Minibinder edits against a Rhodobacterales DUF2267 domain-containing protein

Target sequence: MPMPWTFRHPGKEWTAFLDDIREIMDTPSSNVAYTAAEGVFAAFRARLSIQTALDFAQVLPSVPRALFVQGWRVADPLPWAGPDDYLAEVRALRADHNFVSDNAVEAVSYALHRALRPGDLDRALARIGPEAQAFWRLEGYAPEDLAPGIR

Starting binder: HLSREDILDMAVVYFDRALKRLRDENAGNGDDGDNDDRVQIFLRQLDPEIKFLLRFAEDDDDDDDDS

The predicted pose of the binder on its target:
Amino acid sequence: MPMPWTFRHPGKEWTAFLDDIREIMDTPSSNVAYTAAEGVFAAFRARLSIQTALDFAQVLPSVPRALFVQGWRVADPLPWAGPDDYLAEVRALRADHNFVSDNAVEAVSYALHRALRPGDLDRALARIGPEAQAFWRLEGYAPEDLAPGIR
Amino acid sequence: HLSREDILDMAVVYFDRALKRLRDENAGNGDDGDNDDRVQIFLRQLDPEIKFLLRFAEDDDDDDDDS
């Protein structure tokens, strides 16, 4: 019996998500893109209460959603920080083999904006607060590059 | 007889239902230490399904992109 979500293409969505990250990071490596996504999700998740993290996970496509909760150790939220701090946290993941570029957070943000329906990310971040909005904010991208409202 | 895409779809369905149930139940319980422990236990129980899903999604075969 088909279920409504069985008509989605999670593998294709995931490939497109990684492709977008690779494009911005200018790397051919899917492993580097995966590491960037894992690290950026972990850095963001660490600042969220349990309920907020579960609510945010619901807006993600299925495979990124699984990555977002993978390895999650429930703990008190860390204080929000700045871009240099988040990048350092991403690079600390697999420190011996981590080749993410300085723009890793930007790259994951670009991919996430493009992976979601117009307005879904903005609404989710607005429910969390201005520090969450700042974490994912992109500068220098044309609206058509993020395709808001065309999807 | 199941394709890789069919297997991924089944894993996604199971994971999505389980996580949504956790979210909905947690929303009803508030934020205290017993609730945190329950969430952590649920996440740990779900970990094999998460790993399975991510392993299938990490397909290095570029030809499967055209499913």
């Amino acid at each position: 019996m088909p279920m409504p979500w069985t008509f989605r293409h999670p593998g294709k969505e995931w490939t497109a998500f990684l492709d977008d990250i690779r494009e911005i990071m200018d790397t051919p490596s899917s492993n580097v893109a995966y590491t960037a996504a894992e690290g950026v999700f972990a850095a963001f998740r660490a600042r969220l209460s349990i309920q907020t993290a579960l609510d945010f996970a619901q807006v993600l496509p299925s495979v990124p959603r699984a990555l977002f909760v993978q390895g999650w150790r429930v703990a008190d939220p860390l204080p929000w920080a700045g871009p240099d701090d988040y990048l350092a946290e991403v690079r600390a993941l697999r420190a011996d083999h981590n080749f993410v570029s300085d723009n890793a957070v930007e790259a994951v943000s670009y991919a996430l904006h493009r992976a979601l329906r117009p307005g879904d990310l903005d609404r989710a971040l607005a429910r969390i607060g201005p520090e969450a909005q700042a974490f994912w904010r992109l500068e220098g991208y044309a609206p058509e590059d993020l395709a808001p409202g065309i999807r | 007889h199941l394709s890789r895409e069919d297997i991924l779809d089944m894993a996604v369905v199971y994971f999505d239902r389980a996580l949504k149930r956790l979210r909905d139940e947690n929303a009803g319980n508030g934020d205290d230490g017993d609730n945190d422990d329950r969430v952590q236990i649920f996440l740990r129980q779900l970990d094999p399904e998460i790993k399975f899903l991510l392993r299938f999604a990490e397909d290095d075969d570029d030809d499967d992109d055209d499913s």

All structures and changes in binding described here were predicted by computer, not measured in the lab.

The first candidate, p.Ala27Lys + p.Glu58Asp + p.Asp61Tyr, ranked better than the starting binder and became the current lead. In the binder's second helix, Tyr61 reached target Asn31 where aspartate had made no steady contact, while position 58 still only grazed target Trp14. Loop residue 27 kept its backbone hydrogen bond to target Gln51. The tyrosine was a plausible contributor, but was not tested alone.

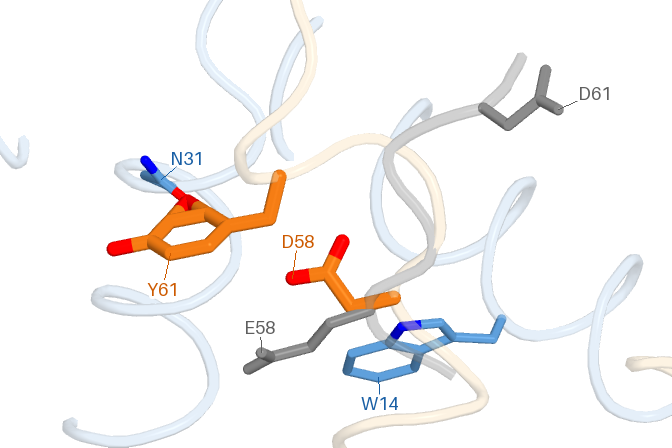
Edits p.Asp61Tyr and p.Glu58Asp near target Trp14 and Asn31, with the old binder overlaid on the new pose, old side chains gray, new ones orange and target residues blue. These views use one predicted model apiece and draw its polar contacts as dashes; only those that persist from model to model count as bonds in the text.

With p.Asp47Glu + p.Leu53Trp + p.Asp60Pro, all in the second helix, the candidate ranked far worse than the current lead. Leu53 had rested against target Val63 and Ala66, whereas tryptophan kept only Ala66. Neither Glu47 nor Pro60 held a contact. The bulky ring may have fitted poorly, and proline, lacking a backbone amide hydrogen, may have disrupted the helix.

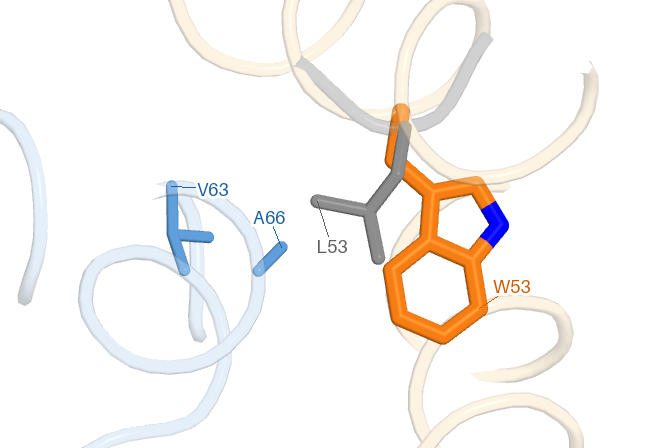
Edit p.Leu53Trp beside target Val63 and Ala66.

The single edit p.Asp36Lys was expected to give a stronger binder and was carried forward. In the second helix, aspartate had lain against target Ile50 and Val74. Lysine kept Val74 and formed a salt bridge with target Asp76, suggesting that positive charge suited this acidic spot. Binder Asp31 also settled against target Ile50, and Tyr61 against target Leu18.

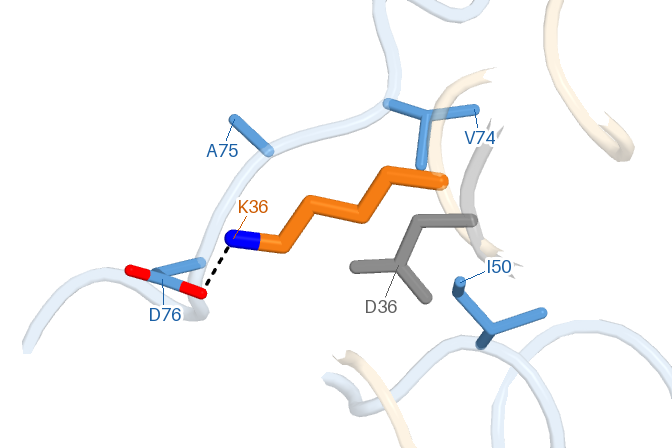
Edit p.Asp36Lys with target Ile50, Val74, Ala75 and Asp76.

Combining p.Val12Met + p.Leu22Phe + p.Leu54Trp gave a candidate that ranked worse. In the first helix, Met12 added target Val63 and Phe22 stayed on target Leu54. In the second, Trp54 reached target Trp14 and Tyr34 but gave up Ala66. Binder Ile50 and Leu53 also lost packing, so the larger side chains may have displaced their neighbors.

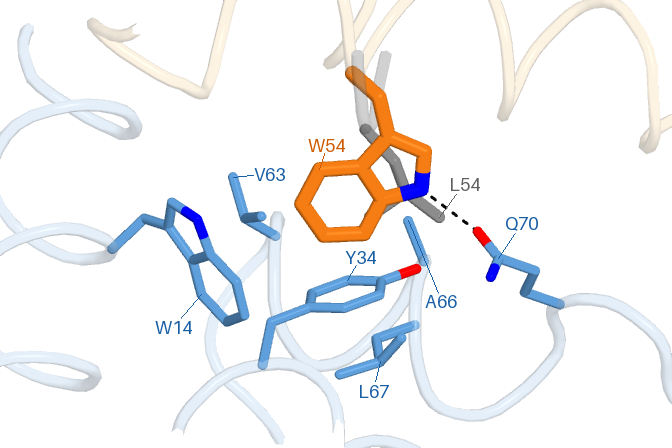
Edit p.Leu54Trp among target Trp14, Tyr34, Val63, Ala66, Leu67 and Gln70.

The candidate p.Leu19Val + p.Leu43Met ranked about level with the current lead, which was retained. Shortening first-helix residue 19 largely removed its packing against target Arg65 and Val69. From the second helix, Met43 reached Val69 while keeping target Trp72, so the flexible methionine may have offset the loss.

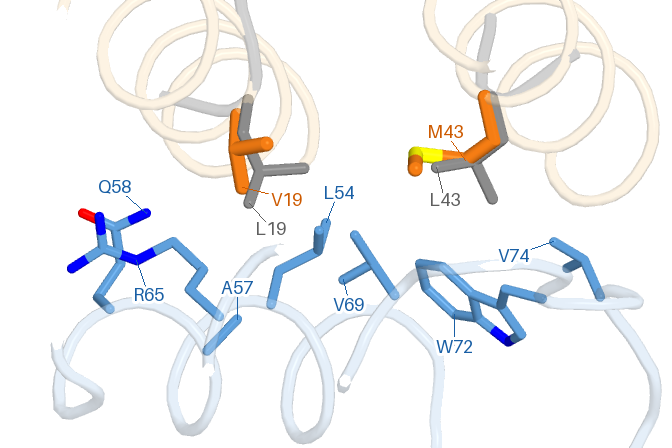
Edits p.Leu19Val and p.Leu43Met near target Arg65, Val69 and Trp72.

A much weaker binder was expected from p.Phe15Arg + p.Asp66Gln. The first-helix phenylalanine had covered target Arg65, Ala66 and Val69, and arginine held none of them. Tail residue 66 had only brushed target Asn31. The likelier cause was therefore the exchange of an aromatic ring for a positive charge on a largely nonpolar patch beside a target arginine.

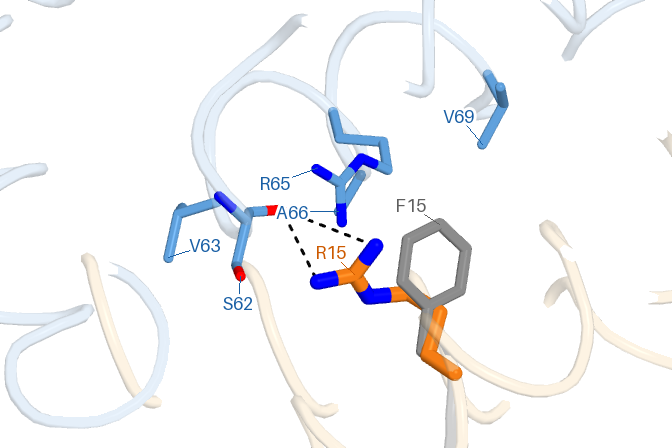
Edit p.Phe15Arg facing target Arg65, Ala66 and Val69.

On its own, p.Lys36Arg left the ranking essentially unchanged and was not kept. Like lysine, the second-helix arginine lay against target Val74 and formed a salt bridge with Asp76. Either long, positive side chain appeared to serve.

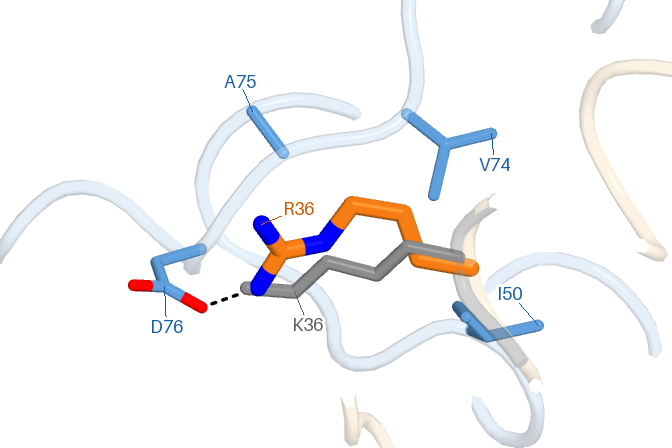
Edit p.Lys36Arg with target Val74, Ala75 and Asp76.

The pair p.Lys27Ile + p.Leu53Tyr ranked far worse. The loop's backbone bond to target Gln51 survived, and Tyr53 added target Ser62 to Val63 and Ala66. Farther along the second helix, however, binder Ala57, Asp58 and Tyr61 came away from target Trp14, Tyr34 and Leu18, respectively. A ring at 53 may have wedged that end away.

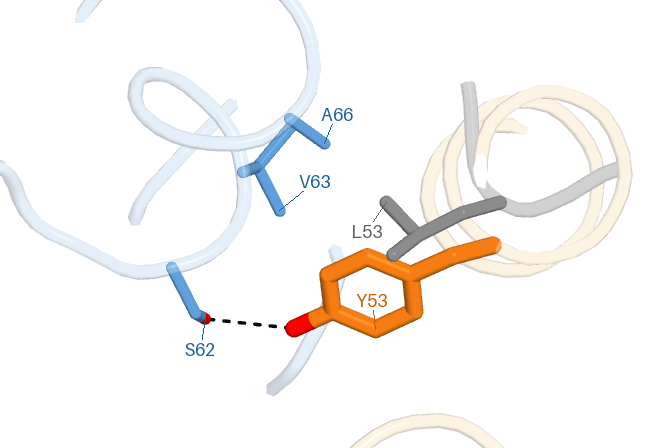
Edit p.Leu53Tyr beside target Ser62, Val63 and Ala66.

For p.Asn26Ser, predicted binding was about the same, and the current lead stood. At the end of the first helix, asparagine had hydrogen-bonded to target Gln51 and touched target Leu54. The shorter serine scarcely reached either, suggesting that these contacts contributed little.

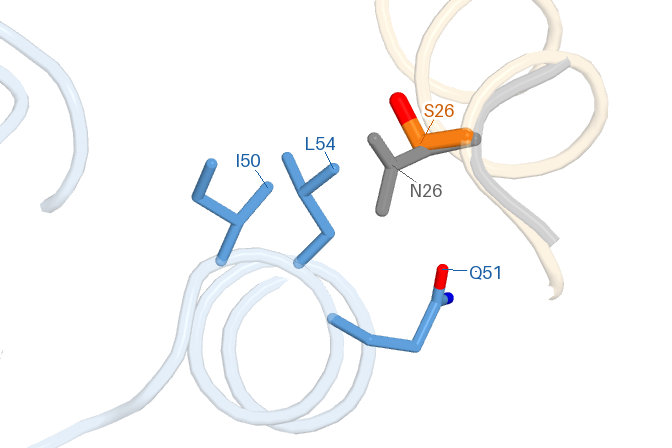
Edit p.Asn26Ser near target Ile50, Gln51 and Leu54.

The candidate carrying p.Asp9Glu + p.Leu54Lys was expected to be a weaker binder. First-helix Glu9 made firmer contact with target Pro10. In the second helix, Lys54 hydrogen-bonded to target Tyr34 and Gln70 but abandoned Ala66 and Leu67, and binder Leu53 lost target Val63. The polar bonds probably did not repay the lost hydrophobic packing.

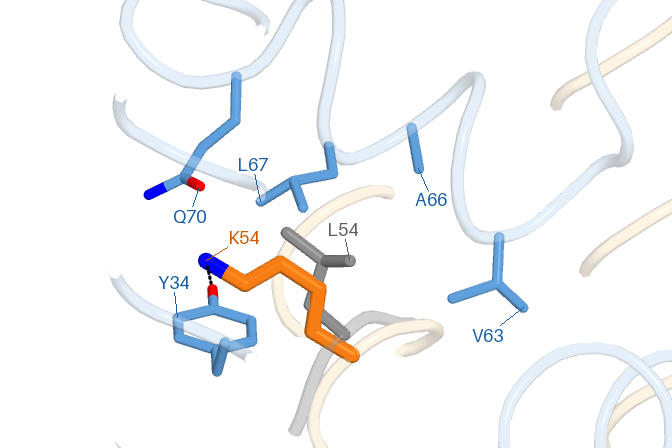
Edit p.Leu54Lys among target Tyr34, Ala66, Leu67 and Gln70.

Introducing p.Asp47Gln made no real difference to the ranking, and it was dropped. Where the second-helix aspartate had no steady partner, glutamine hydrogen-bonded to the backbone of target Val69 and Gly71. Its amide can donate bonds that a carboxylate cannot, but these may merely have replaced bonds to water.

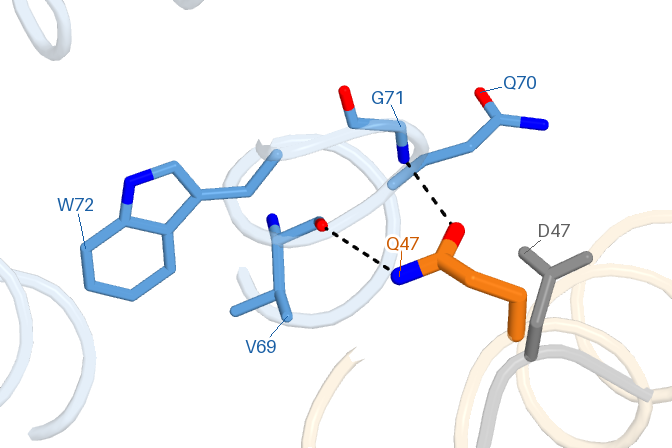
Edit p.Asp47Gln near target Val69, Gln70 and Gly71.

Together, p.Asp9Tyr + p.Val39Tyr + p.Asp58Val ranked far worse. First-helix Tyr9 reached target Met3 and Phe7. In the second helix, Tyr39 traded target Val74 for Leu54, and Val58 kept target Tyr34 but lost aspartate's hydrogen bond to Trp14. Binder Lys27, Leu54 and Tyr61 also lost contacts, suggesting a widespread shift that could not be assigned to one edit.

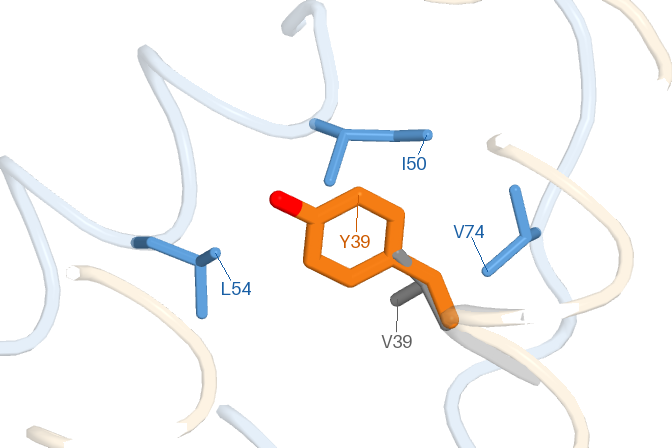
Edit p.Val39Tyr with target Ile50, Leu54 and Val74.

Weaker binding was predicted for p.Lys27Ala + p.Ile50Leu + p.Asp64Gln. Loop residue 27 kept its backbone bond, and second-helix Leu50 added target Val69 to Ala66 and Gln70. Tail residue 64 lost only a faint touch on target Ser29 to Asn31, and binder Lys36 lost its packing on target Asp76. These small changes did not clearly explain the result.

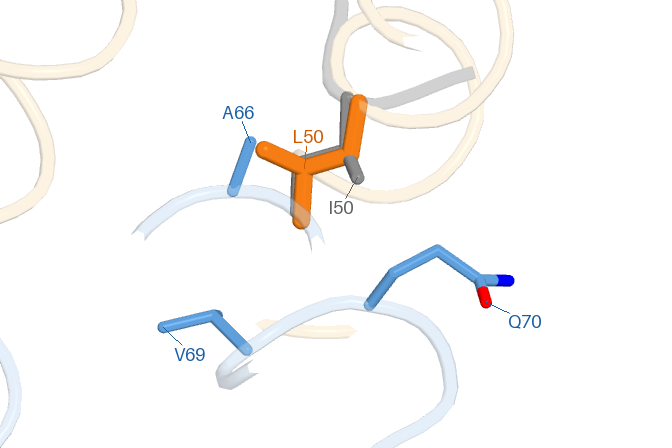
Edit p.Ile50Leu beside target Ala66, Val69 and Gln70.

The candidate p.Lys27Ala + p.Phe52Leu + p.Tyr61Asp ranked much like the current lead and did not replace it. Ala27 still bonded to target Gln51 through its backbone, and second-helix residue 52 had no steady contact either way. Asp61 lost the tyrosine's packing on target Leu18 and Ser30, so that ring seemed dispensable in this setting.

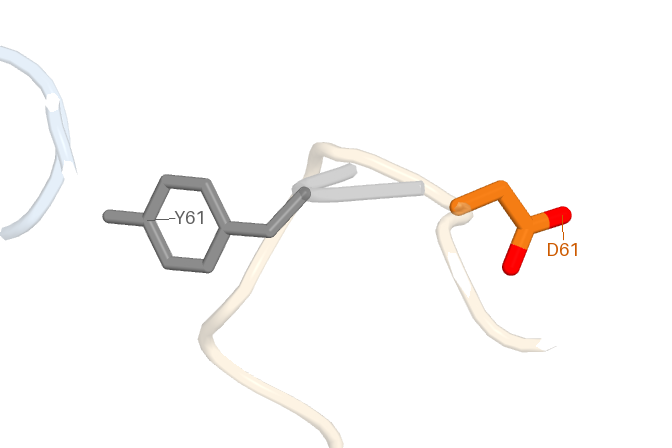
Edit p.Tyr61Asp, with the old binder overlaid on the new pose and no target residue close enough to draw.

With p.Lys51His + p.Asp58Leu, the candidate ranked better and became the current lead. Both edits lay in the second helix, where His51 only skimmed target Gln70. Leu58 kept target Tyr34 but gave up the hydrogen bond to Trp14, which bonded to the backbone of binder Ala57 instead. Binder Tyr61 gained target Asp19 and Arg22. Removing a charge beside aromatic residues may have helped this end settle, though neither edit was isolated.

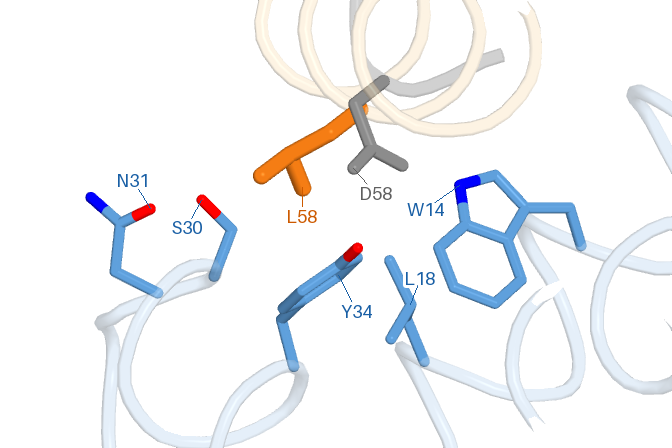
Edit p.Asp58Leu among target Trp14, Leu18 and Tyr34.

The edits p.Arg23His + p.Ile50Val + p.Leu53Val were expected to make a weaker binder. In the first helix, His23 replaced arginine's salt bridge to target Asp55 with a hydrogen bond. The second-helix valines still reached their partners, but binder Asp31 lost its hold on target Ile50. Lost charge pairing or looser packing by the shorter side chains could have been responsible.

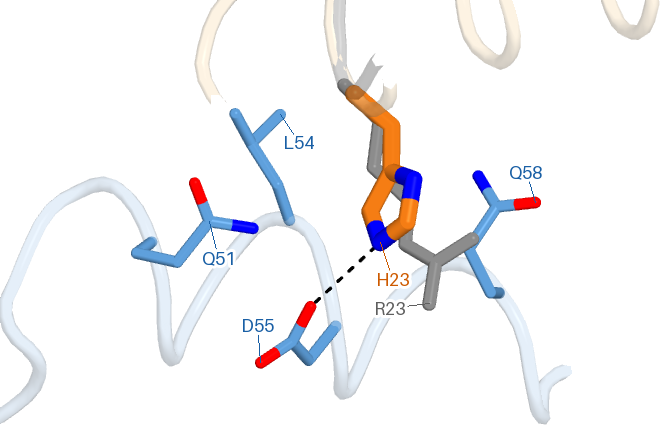
Edit p.Arg23His with target Leu54, Asp55 and Gln58.

No appreciable change in rank followed p.Asp16Glu + p.Asp47Gln, so neither was kept. First-helix Glu16 preserved the bonds to target Ser62 and Arg65 and added a salt bridge to Arg8, while Gln47 again bonded to the backbone of target Gly71. Extra polar contacts once more brought no predicted gain.

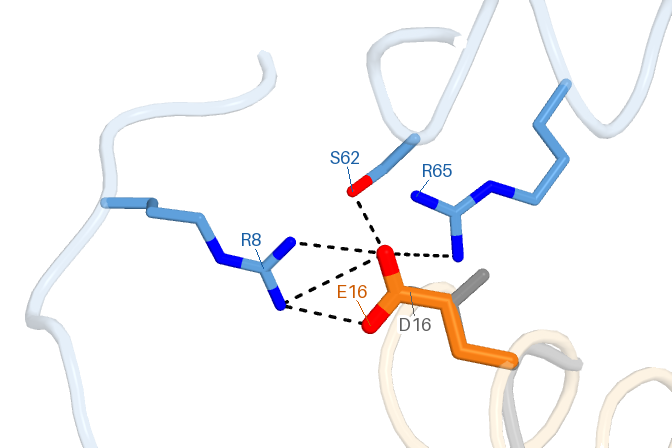
Edit p.Asp16Glu with target Arg8, Ser62 and Arg65.

The second-helix combination p.Val39Ala + p.Ile50Val + p.Leu58Met ranked worse. Ala39 lost target Val74, Val50 stayed on target Gln70, and Met58 spread from target Tyr34 onto Trp14, Leu18 and Ser30. Binder Asp16 and Asp31 lost their hydrogen bonds to target Ser62 and Ile50. Trimming two hydrophobic side chains may have cost more than methionine's reach returned.

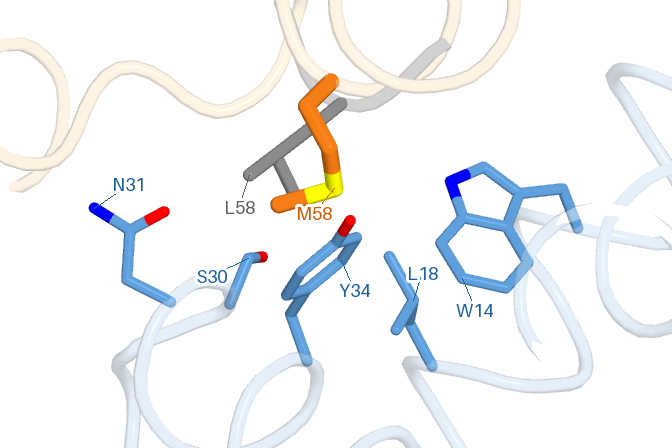
Edit p.Leu58Met among target Trp14, Leu18, Ser30 and Tyr34.

The candidate p.Glu5Asn + p.Asp31His + p.Tyr61Arg was expected to be a far weaker binder. First-helix residue 5 had been marginal. In the loop, His31 lost aspartate's hydrogen bond to the backbone of target Ile50. Arg61 lost all of the tyrosine's contacts, including hydrogen bonds to target Asp19 and Arg22. Either loss could have mattered, and Tyr61 had been more extensively engaged here than when its earlier removal was tolerated.

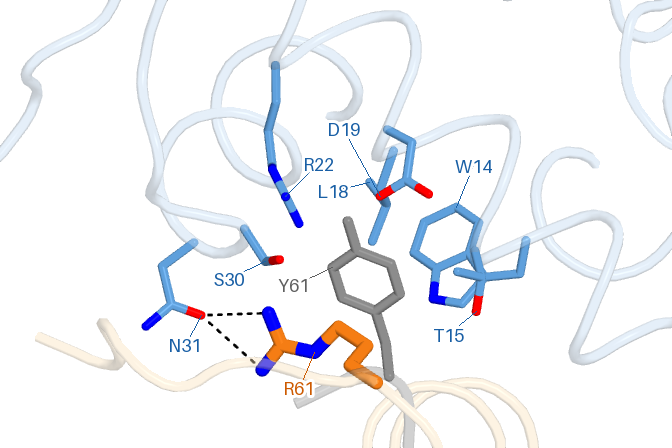
Edit p.Tyr61Arg near target Thr15, Leu18, Asp19, Arg22 and Ser30.

The best design overall carried p.Ala27Lys + p.Asp36Lys + p.Lys51His + p.Glu58Leu + p.Asp61Tyr. It ranked far better than the starting binder, and its interface was predicted with confidence.

Final binder: HLSREDILDMAVVYFDRALKRLRDENKGNGDDGDNKDRVQIFLRQLDPEIHFLLRFALDDYDDDDDS

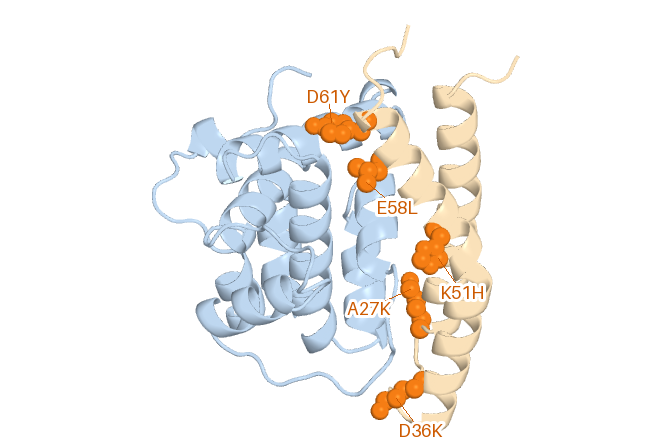
The whole final complex, with the target pale blue, the binder pale orange and side chains that differ from the start as orange spheres.

Overall, the predictions favored a hydrophobic center on the target stretch from Val63 to Gln70, supplied by binder Phe15, Ile50, Leu53 and Leu54, with Val39 against target Ile50 and Val74. Candidates with a charge at 15 or 54, rings at 39, 53 or 54, or smaller residues at 39, 50 or 53 all ranked worse, although each carried other edits.

Around that center, the predictions favored complementary charges: lysine or arginine at binder position 36 for target Asp76, the only gain traced to a single edit, an acid at 16 for target Arg65, and probably Arg23 for target Asp55. They also supported keeping binder Asp31 against the backbone of target Ile50, and Leu58 with Tyr61 on the target surface around Leu18, Arg22 and Tyr34. Binder positions 26 and 47 were tolerant. Proline within the second helix looked best avoided, as did adding bulk or polar bonds at the expense of existing hydrophobic packing.